Minibinder variants against the nucleoside diphosphate kinase regulator

The target is the nucleoside diphosphate kinase regulator from Enterobacterales.

Target sequence: MLKPAIIINELDAERIDMLLEHPEFASSPVAQALNAEIDRAEIVAPGEVPADVVTMNSRVRFIDLSTQEERTRTLVFPHDLKDSAEQLSVMAPIGAALLGMRAGNDISWHLPNGTVTQIKVLEIISQPKAS

Starting binder: SREEAMKYFPILYRYFQVLVKAYGSGNLEKDMREFLFDAFGIDPLPEEDKEELVRTLAEAVERVARKGEDAEEVARELLDELEEISNQ

Predicted starting complex, target first:
């Protein structure tokens, strides 16, 4: 089955577009994947994103299906990253995959070494309306 | 491959700078493990491989934070080492 388009608010889409124009990301596989997702995304007004969708600055509880280890992280822009135990950069492979996911859904993502891991979003603890 | 891994350098370097600033904190090992998960997805790896990755990262952080080595040079060497370990 084809993955449905993600839903993202206008402000997050605009800020991510500006981020991805930065030269340091020109050859990044994460940036290329994120561009593709944004290009086909349903863009909505701030406050119109469903409550069960991961947005920028959402606090998300998720589980690594291979180890059953749970993590709770806030999805942030790279320049806001200050604490890797509490925050997750949208430019990290896992962060890019989480953006726009619905609670209860799984993602598979390919690690740089070629292995594949699966993460399930358990809960969106908070979702900012204006991200 | 090394060439493919180097495309992730900007992400690694930002996380590395955060870890260097956190040098000496009581939670640095947890922060290092979470960085490795974020960038390399290490949780499925054998524990001995994860321990080697953490040790390698810790040594790199110490080289910059305590010994004053150049952060960008150390981070580039670190990426090579992490890629080699994760492909074992």
């Amino acid at each position: 089955m084809l993955k449905p388009a993600i839903i993202i608010n206008e402000l997050d889409a605009e800020r991510i577009d500006m981020l991805l124009e930065h030269p340091e990301f020109a050859s990044s596989p994460v940036a290329q994947a994120l561009n593709a997702e944004i290009d086909r995304a349903e863009i909505v007004a701030p406050g119109e994103v469903p409550a069960d969708v991961v947005t920028m600055n959402s606090r998300v509880r998720f589980i690594d299906l291979s180890t059953q280890e749970e993590r709770t992280r806030t999805l942030v822009f790279p320049h806001d990253l200050k604490d890797s135990a509490e925050q997750l950069s949208v430019m990290a492979p896992i962060g890019a995959a989480l953006l726009g996911m619905r609670a209860g859904n799984d993602i598979s993502w390919h690690l740089p070494n070629g292995t594949v891991t699966q993460i399930k979003v358990l809960e969106i603890i908070s979702q900012p309306k204006a991200s | 491959s090394r060439e493919e891994a180097m495309k992730y350098f900007p992400i690694l370097y930002r996380y590395f700078q955060v870890l260097v600033k956190a040098y000496g904190s009581g939670n640095l090992e947890k922060d290092m493990r979470e960085f490795l998960f974020d960038a390399f997805g290490i949780d499925p790896l054998p524990e001995e491989d994860k321990e080697e990755l953490v040790r390698t990262l810790a040594e790199a952080v110490e080289r910059v934070a305590r010994k004053g080595e150049d952060a960008e040079e150390v981070a580039r060497e670190l990426l090579d080492e992490l890629e080699e370990i994760s492909n074992q």

All structures and binding outcomes here are computed predictions, not measurements.

Round 1. Think of Tyr15→Leu as a predicted downgrade to binding. In the parent, the best design so far, Tyr15 on helix 1 rests against target Leu81, Ser84, Ser89 and Ala92 and hydrogen-bonds to the Ser89 backbone. The variant cannot be placed reliably on the target, probably because leucine supplies neither the broad ring nor the hydroxyl.

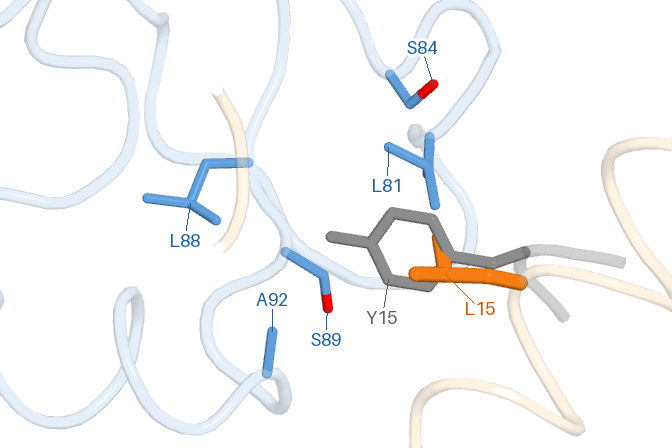
Tyr15→Leu overlaid on the parent's pose, with the old side chain gray, the new one orange and target Leu81, Ser84, Leu88, Ser89 and Ala92 blue. In every panel, a dashed line is a polar contact in that particular model; the description keeps to bonds found in a majority of the models.

Round 2. The Asn87→His variant is predicted to engage the target about as strongly as the parent does. Either side chain at this helix 4 position only grazes target Asn113. Binder Ile11 loses contact with target Val30 at no evident cost, and the parent stays.

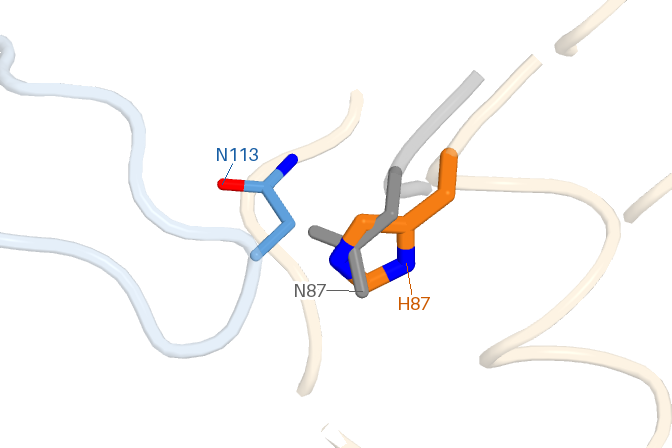
Asn87→His beside target Asn113.

Round 3. Incorporating Val18→Gln is expected to reduce affinity. Val18 on helix 1 lies against target Leu81 and Lys82, while the variant has no dependable bound pose. A longer, polar side chain may be a poor match for the leucine and the hydrocarbon stem of the lysine.

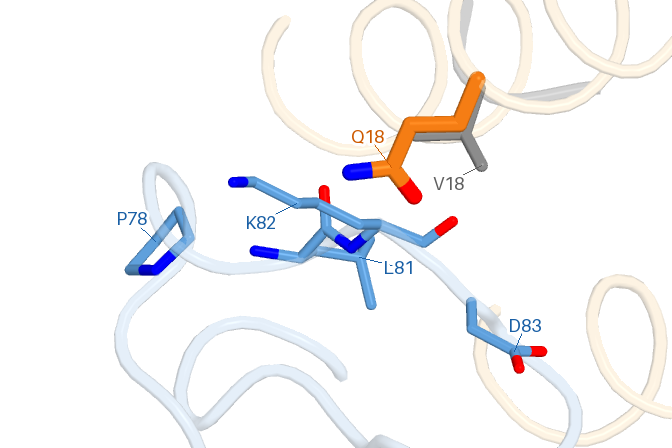
Val18→Gln overlaid on the parent's pose, near target Pro78, Leu81, Lys82 and Asp83.

Round 4. Think of Val18→Glu as a downgrade to modelled binding. Again the complex is too uncertain to show new contacts. Glutamate might in principle pair with target Lys82, but the result suggests that valine's nonpolar packing there and on target Leu81 is worth more.

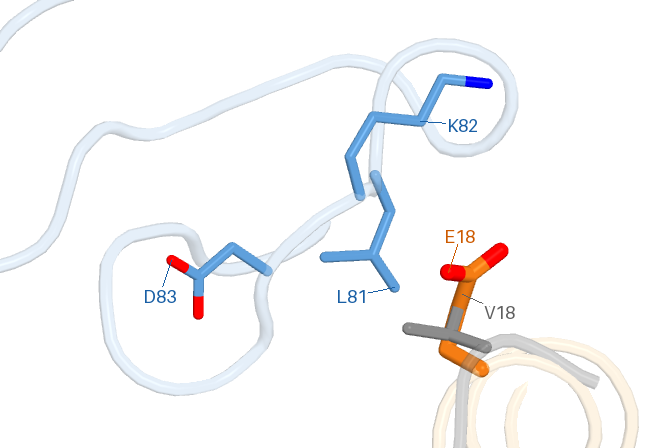
Val18→Glu with target Leu81, Lys82 and Asp83.

Round 5. The Lys30→Arg variant is computed to bind about as strongly as the parent. Arginine keeps this helix 2 position against target Ala85 and adds a salt bridge to target Glu86. Surface ion pairs often gain little over hydration, which may explain the tie. Lys30 is retained.

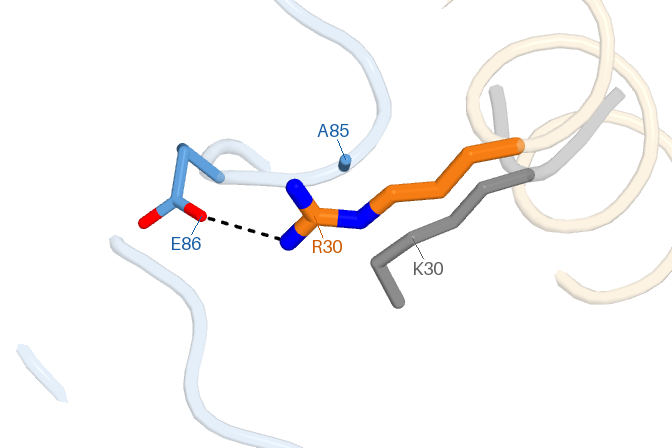
Lys30→Arg next to target Ala85 and Glu86.

Round 6. Incorporating Pro44→Ile leaves predicted affinity about the same. The loop proline only brushes target Ser66, whereas isoleucine settles against target Thr115. The new contact brings no clear benefit, and the edit is set aside.

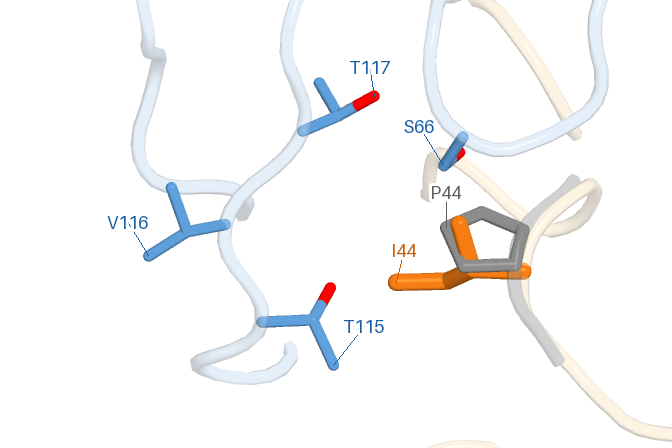
Pro44→Ile near target Ser66, Thr115, Val116 and Thr117.

Round 7. Think of Ala39→Gly as a computed downgrade to binding. Ala39 on helix 2 makes only glancing contact with target Pro93 and Pro112, yet the variant lacks a trustworthy pose. Glycine's flexibility may unsettle the helix that also presents binder Phe37 and Asp38.

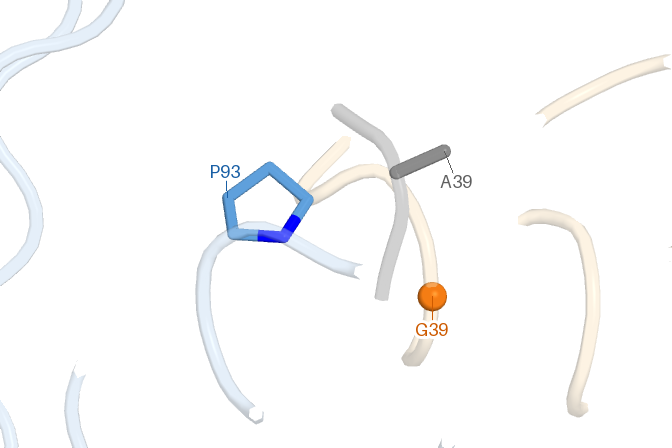
Ala39→Gly beside target Pro93.

Round 8. The Arg14→Phe variant is predicted to engage the target less strongly than the parent does. Arg14 on helix 1 donates a hydrogen bond to the backbone of target Leu81. The variant's placement is uncertain, but phenylalanine cannot form that bond, a plausible cause of the drop.

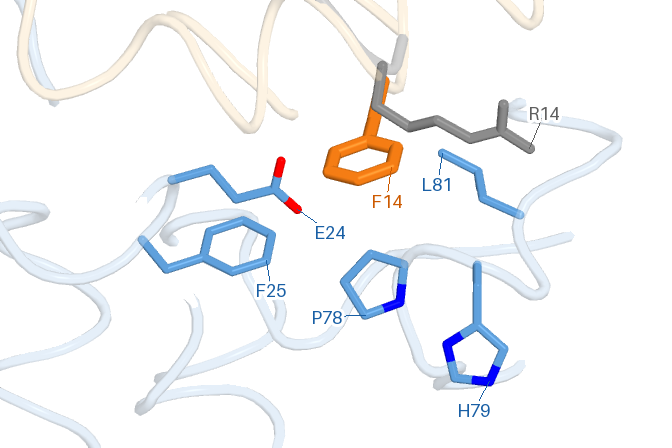
Arg14→Phe among target Glu24, Phe25, Pro78, His79 and Leu81.

Round 9. Incorporating Ser86→Leu is expected to boost affinity, and the variant becomes the parent. Ser86 on helix 4 skims target Asn113, while leucine has no lasting contact with the target. Elsewhere, binder Lys7 gains target Ser27, and binder Tyr8 loses target Val30 and Pro93. These contacts do not explain the gain, though leucine may steady the helix.

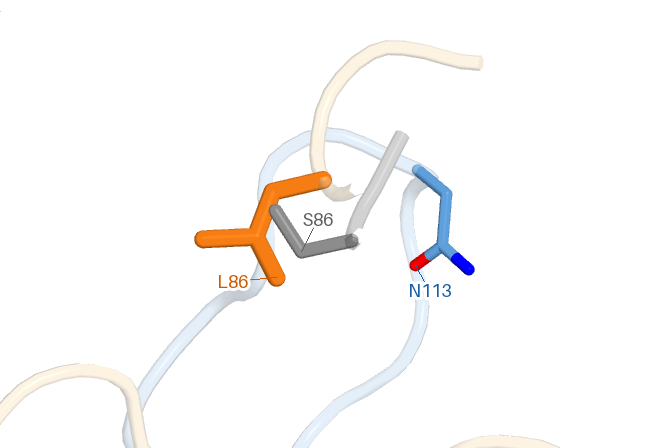
Ser86→Leu with target Asn113.

Round 10. Think of Val18→Glu, now on the Leu86 parent, as a predicted downgrade again. Valine's packing against target Leu81 and Lys82 dwindles to a light touch with glutamate, and binder Lys7 leaves target Ser27. This supports the inference that position 18 needs a nonpolar side chain.

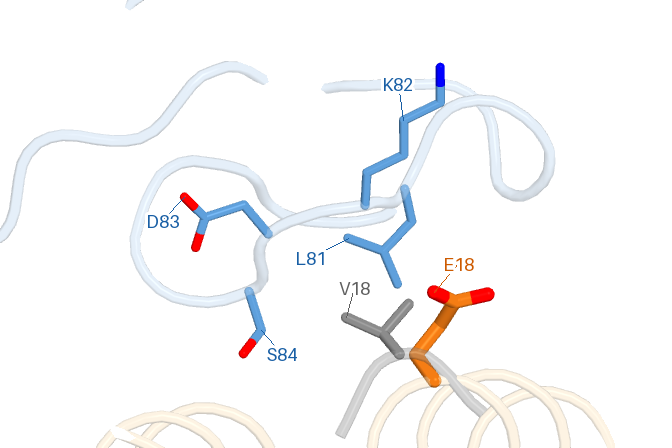
Val18→Glu near target Leu81, Lys82, Asp83 and Ser84.

Round 11. The Ala39→Met variant is modelled to engage the target more strongly than the parent, and it is carried forward. Like alanine, methionine only grazes target Pro93. However, binder Tyr8 regains that proline and binder Arg14 forms a salt bridge with target Glu24, while binder Lys7 and Ile11 lose target Ser27 and Ala92, respectively. The benefit may be indirect, with a larger, helix-friendly residue adjusting how helix 1 sits.

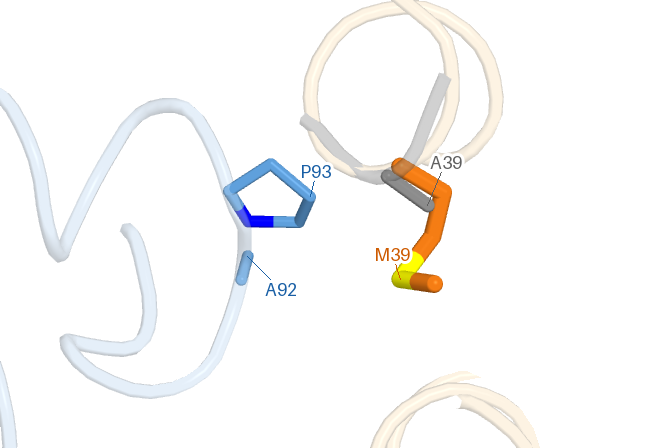
Ala39→Met beside target Ala92 and Pro93.

Round 12. Incorporating Leu45→Gln is predicted to reduce affinity. The loop leucine lightly touches target Thr115, and glutamine holds no steady contact. So small a difference hardly explains the result; leucine may also help organize the binder's loop.

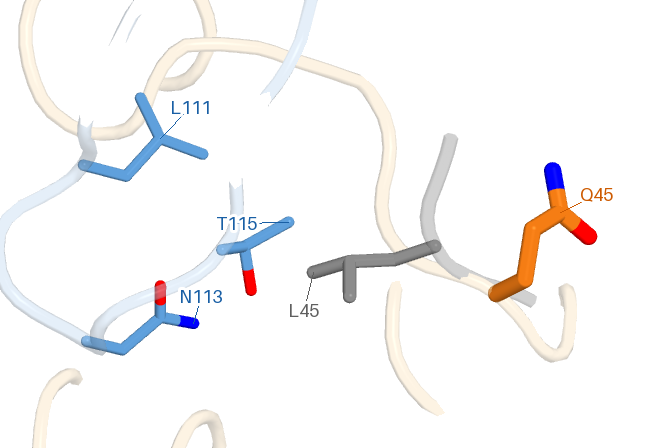
Leu45→Gln with target Leu111, Asn113 and Thr115.

Round 13. Think of Pro44→Ile on this parent as a neutral edit for predicted binding. Proline now rests on target Thr115, and isoleucine meets target Leu111 instead. The exchange of packing partners appears roughly even, so Pro44 stays.

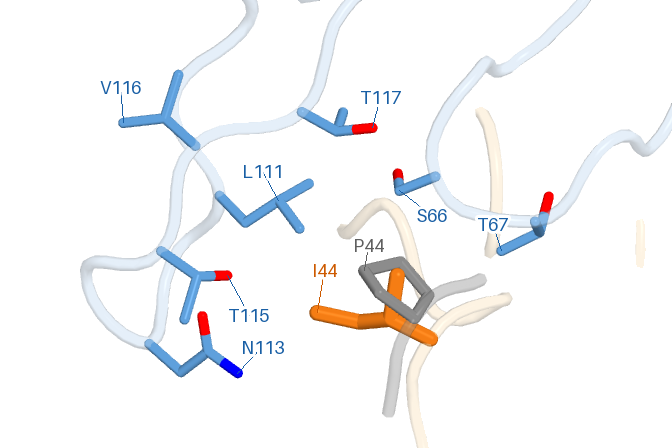
Pro44→Ile amid target residues including Ser66, Thr67, Leu111 and Thr115.

Round 14. The Glu34→Phe variant is expected to bind less strongly than the parent. Glu34 on helix 2 forms salt bridges with target Arg71 and Arg73 and lies against Arg71 and Ala85. Phenylalanine contacts the same residues but has no charge to offer the arginines, which likely accounts for the loss. Binder Asp43 also parts from target Thr67.

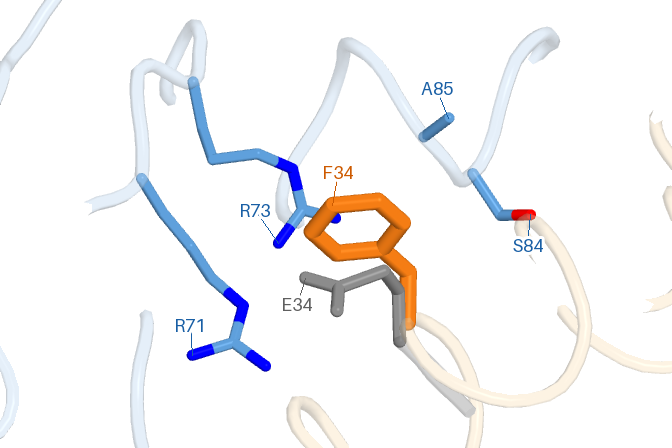
Glu34→Phe facing target Arg71, Arg73, Ser84 and Ala85.

Round 15. Incorporating Tyr15→Trp sharply reduces predicted affinity. Tryptophan still reaches target Leu81 and Ser84 but gives up Ser89, Ala92 and the hydrogen bond to the Ser89 backbone. Binder Glu34 and Asp43 also lose target Ala85 and Thr67, respectively. Since leucine fares poorly too, the site seems to need tyrosine's shape and hydroxyl more than hydrophobic bulk.

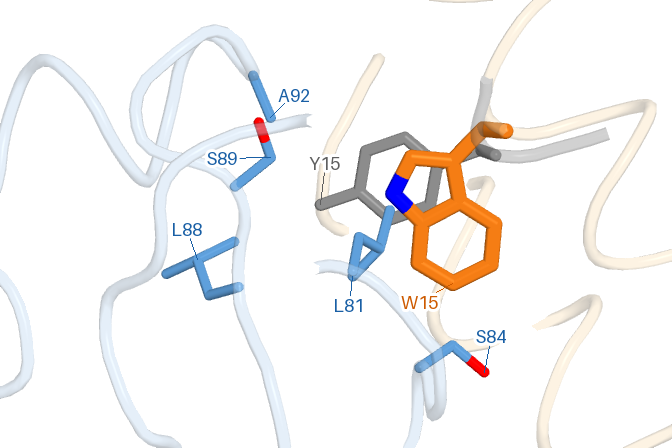
Tyr15→Trp among target Leu81, Ser84, Leu88, Ser89 and Ala92.

Round 16. The Phe37→Tyr variant is computed to engage the target about as strongly as the parent. The helix 2 ring stays against target Arg71 and Ile94, trading contact with target Phe62 for a hydrogen bond to target Asp64. Binder Arg14 also picks up target His79. Gains and losses apparently cancel, and Phe37 is kept.

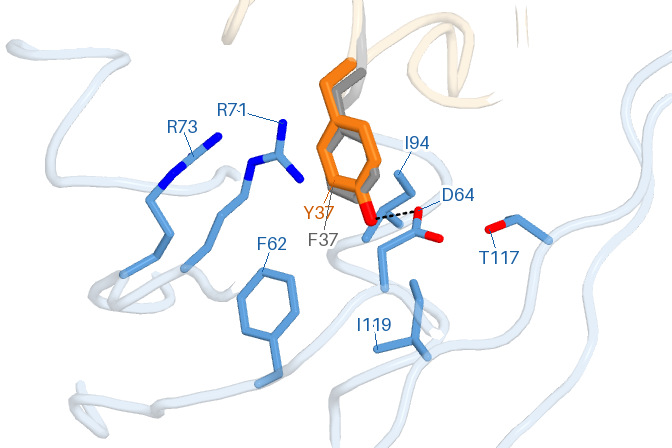
Phe37→Tyr with target residues including Phe62, Asp64, Arg71 and Ile94.

Round 17. Think of Asp31→Met as a large upgrade to predicted binding, making it the new parent. Asp31 on helix 2 holds a negative charge close to target Asp83. Methionine instead packs against target Asp83 and Ala85 and preserves the backbone hydrogen bond to target Ser84. Binder Asn27 gains a hydrogen bond to target Asp83, although binder Arg14 loses its salt bridge to target Glu24. Relief of repulsion and added packing probably both contribute.

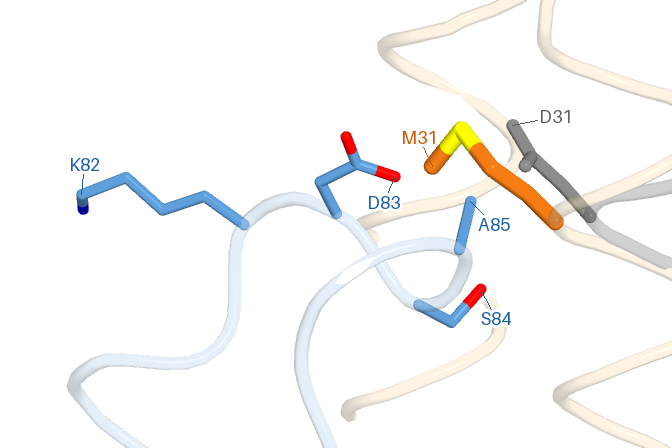
Asp31→Met alongside target Lys82, Asp83, Ser84 and Ala85.

Round 18. The Asp38→Glu variant is predicted to engage the target far less strongly than the parent. Asp38 on helix 2 forms a salt bridge with target Arg73, rests on target Leu88 and shares a backbone-to-backbone hydrogen bond with target Ile94. Glutamate keeps only the Leu88 contact. Binder Arg14 and Phe37 lose target Pro78 and Ile119, respectively, and binder Glu34 no longer sits near the like-charged target Glu69. With the charge unchanged, the extra methylene seems to spoil a close fit.

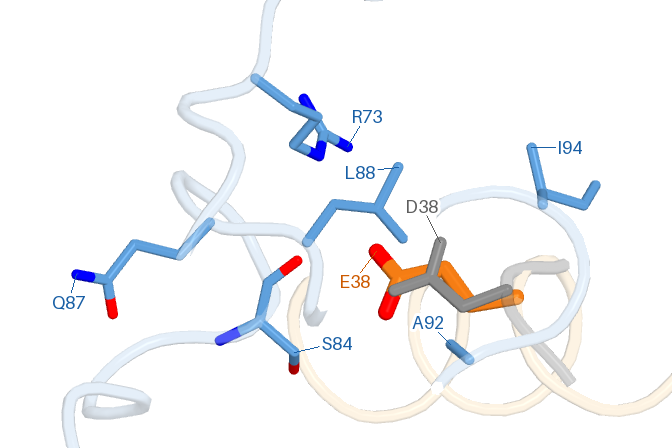
Asp38→Glu amid target residues including Arg73, Leu88 and Ile94.

The best design overall is the round 17 variant, which carries Ser86→Leu, Ala39→Met and Asp31→Met. Its modelled interface is confident, and its predicted binding is far better than that of the starting binder.

Final binder: SREEAMKYFPILYRYFQVLVKAYGSGNLEKMMREFLFDMFGIDPLPEEDKEELVRTLAEAVERVARKGEDAEEVARELLDELEEILNQ

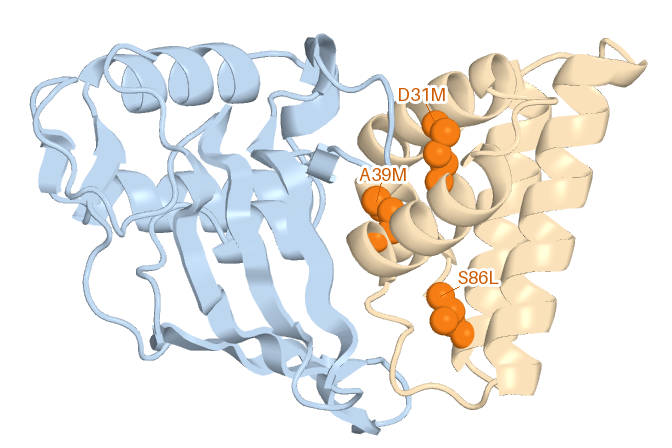
The final complex, with the target pale blue, the binder pale orange and the side chains that differ from the start as orange spheres.

The predictions favor an interface carried by binder helices 1 and 2. On helix 1, they prefer tyrosine at 15 to reach the backbone of target Ser89, a compact nonpolar residue at 18 against target Leu81 and Lys82, and arginine at 14 to bond with the target backbone. On helix 2, they prefer uncharged methionine at 31 beside target Asp83, glutamate at 34 for target Arg71 and Arg73, and the shorter aspartate at 38 for Arg73. Either phenylalanine or tyrosine serves at 37, against target Ile94.

Binder Met39, Leu45 and Leu86 are also favored, for reasons the contacts leave unclear, while positions 30, 44 and 87 tolerate the edits tried. The predictions argue against an acid at 31, polar residues at 18 or 45, glycine at 39, and phenylalanine in place of the charges at 14 or 34. Even conservative swaps call for care, since tryptophan at 15 and glutamate at 38 both bring large predicted losses.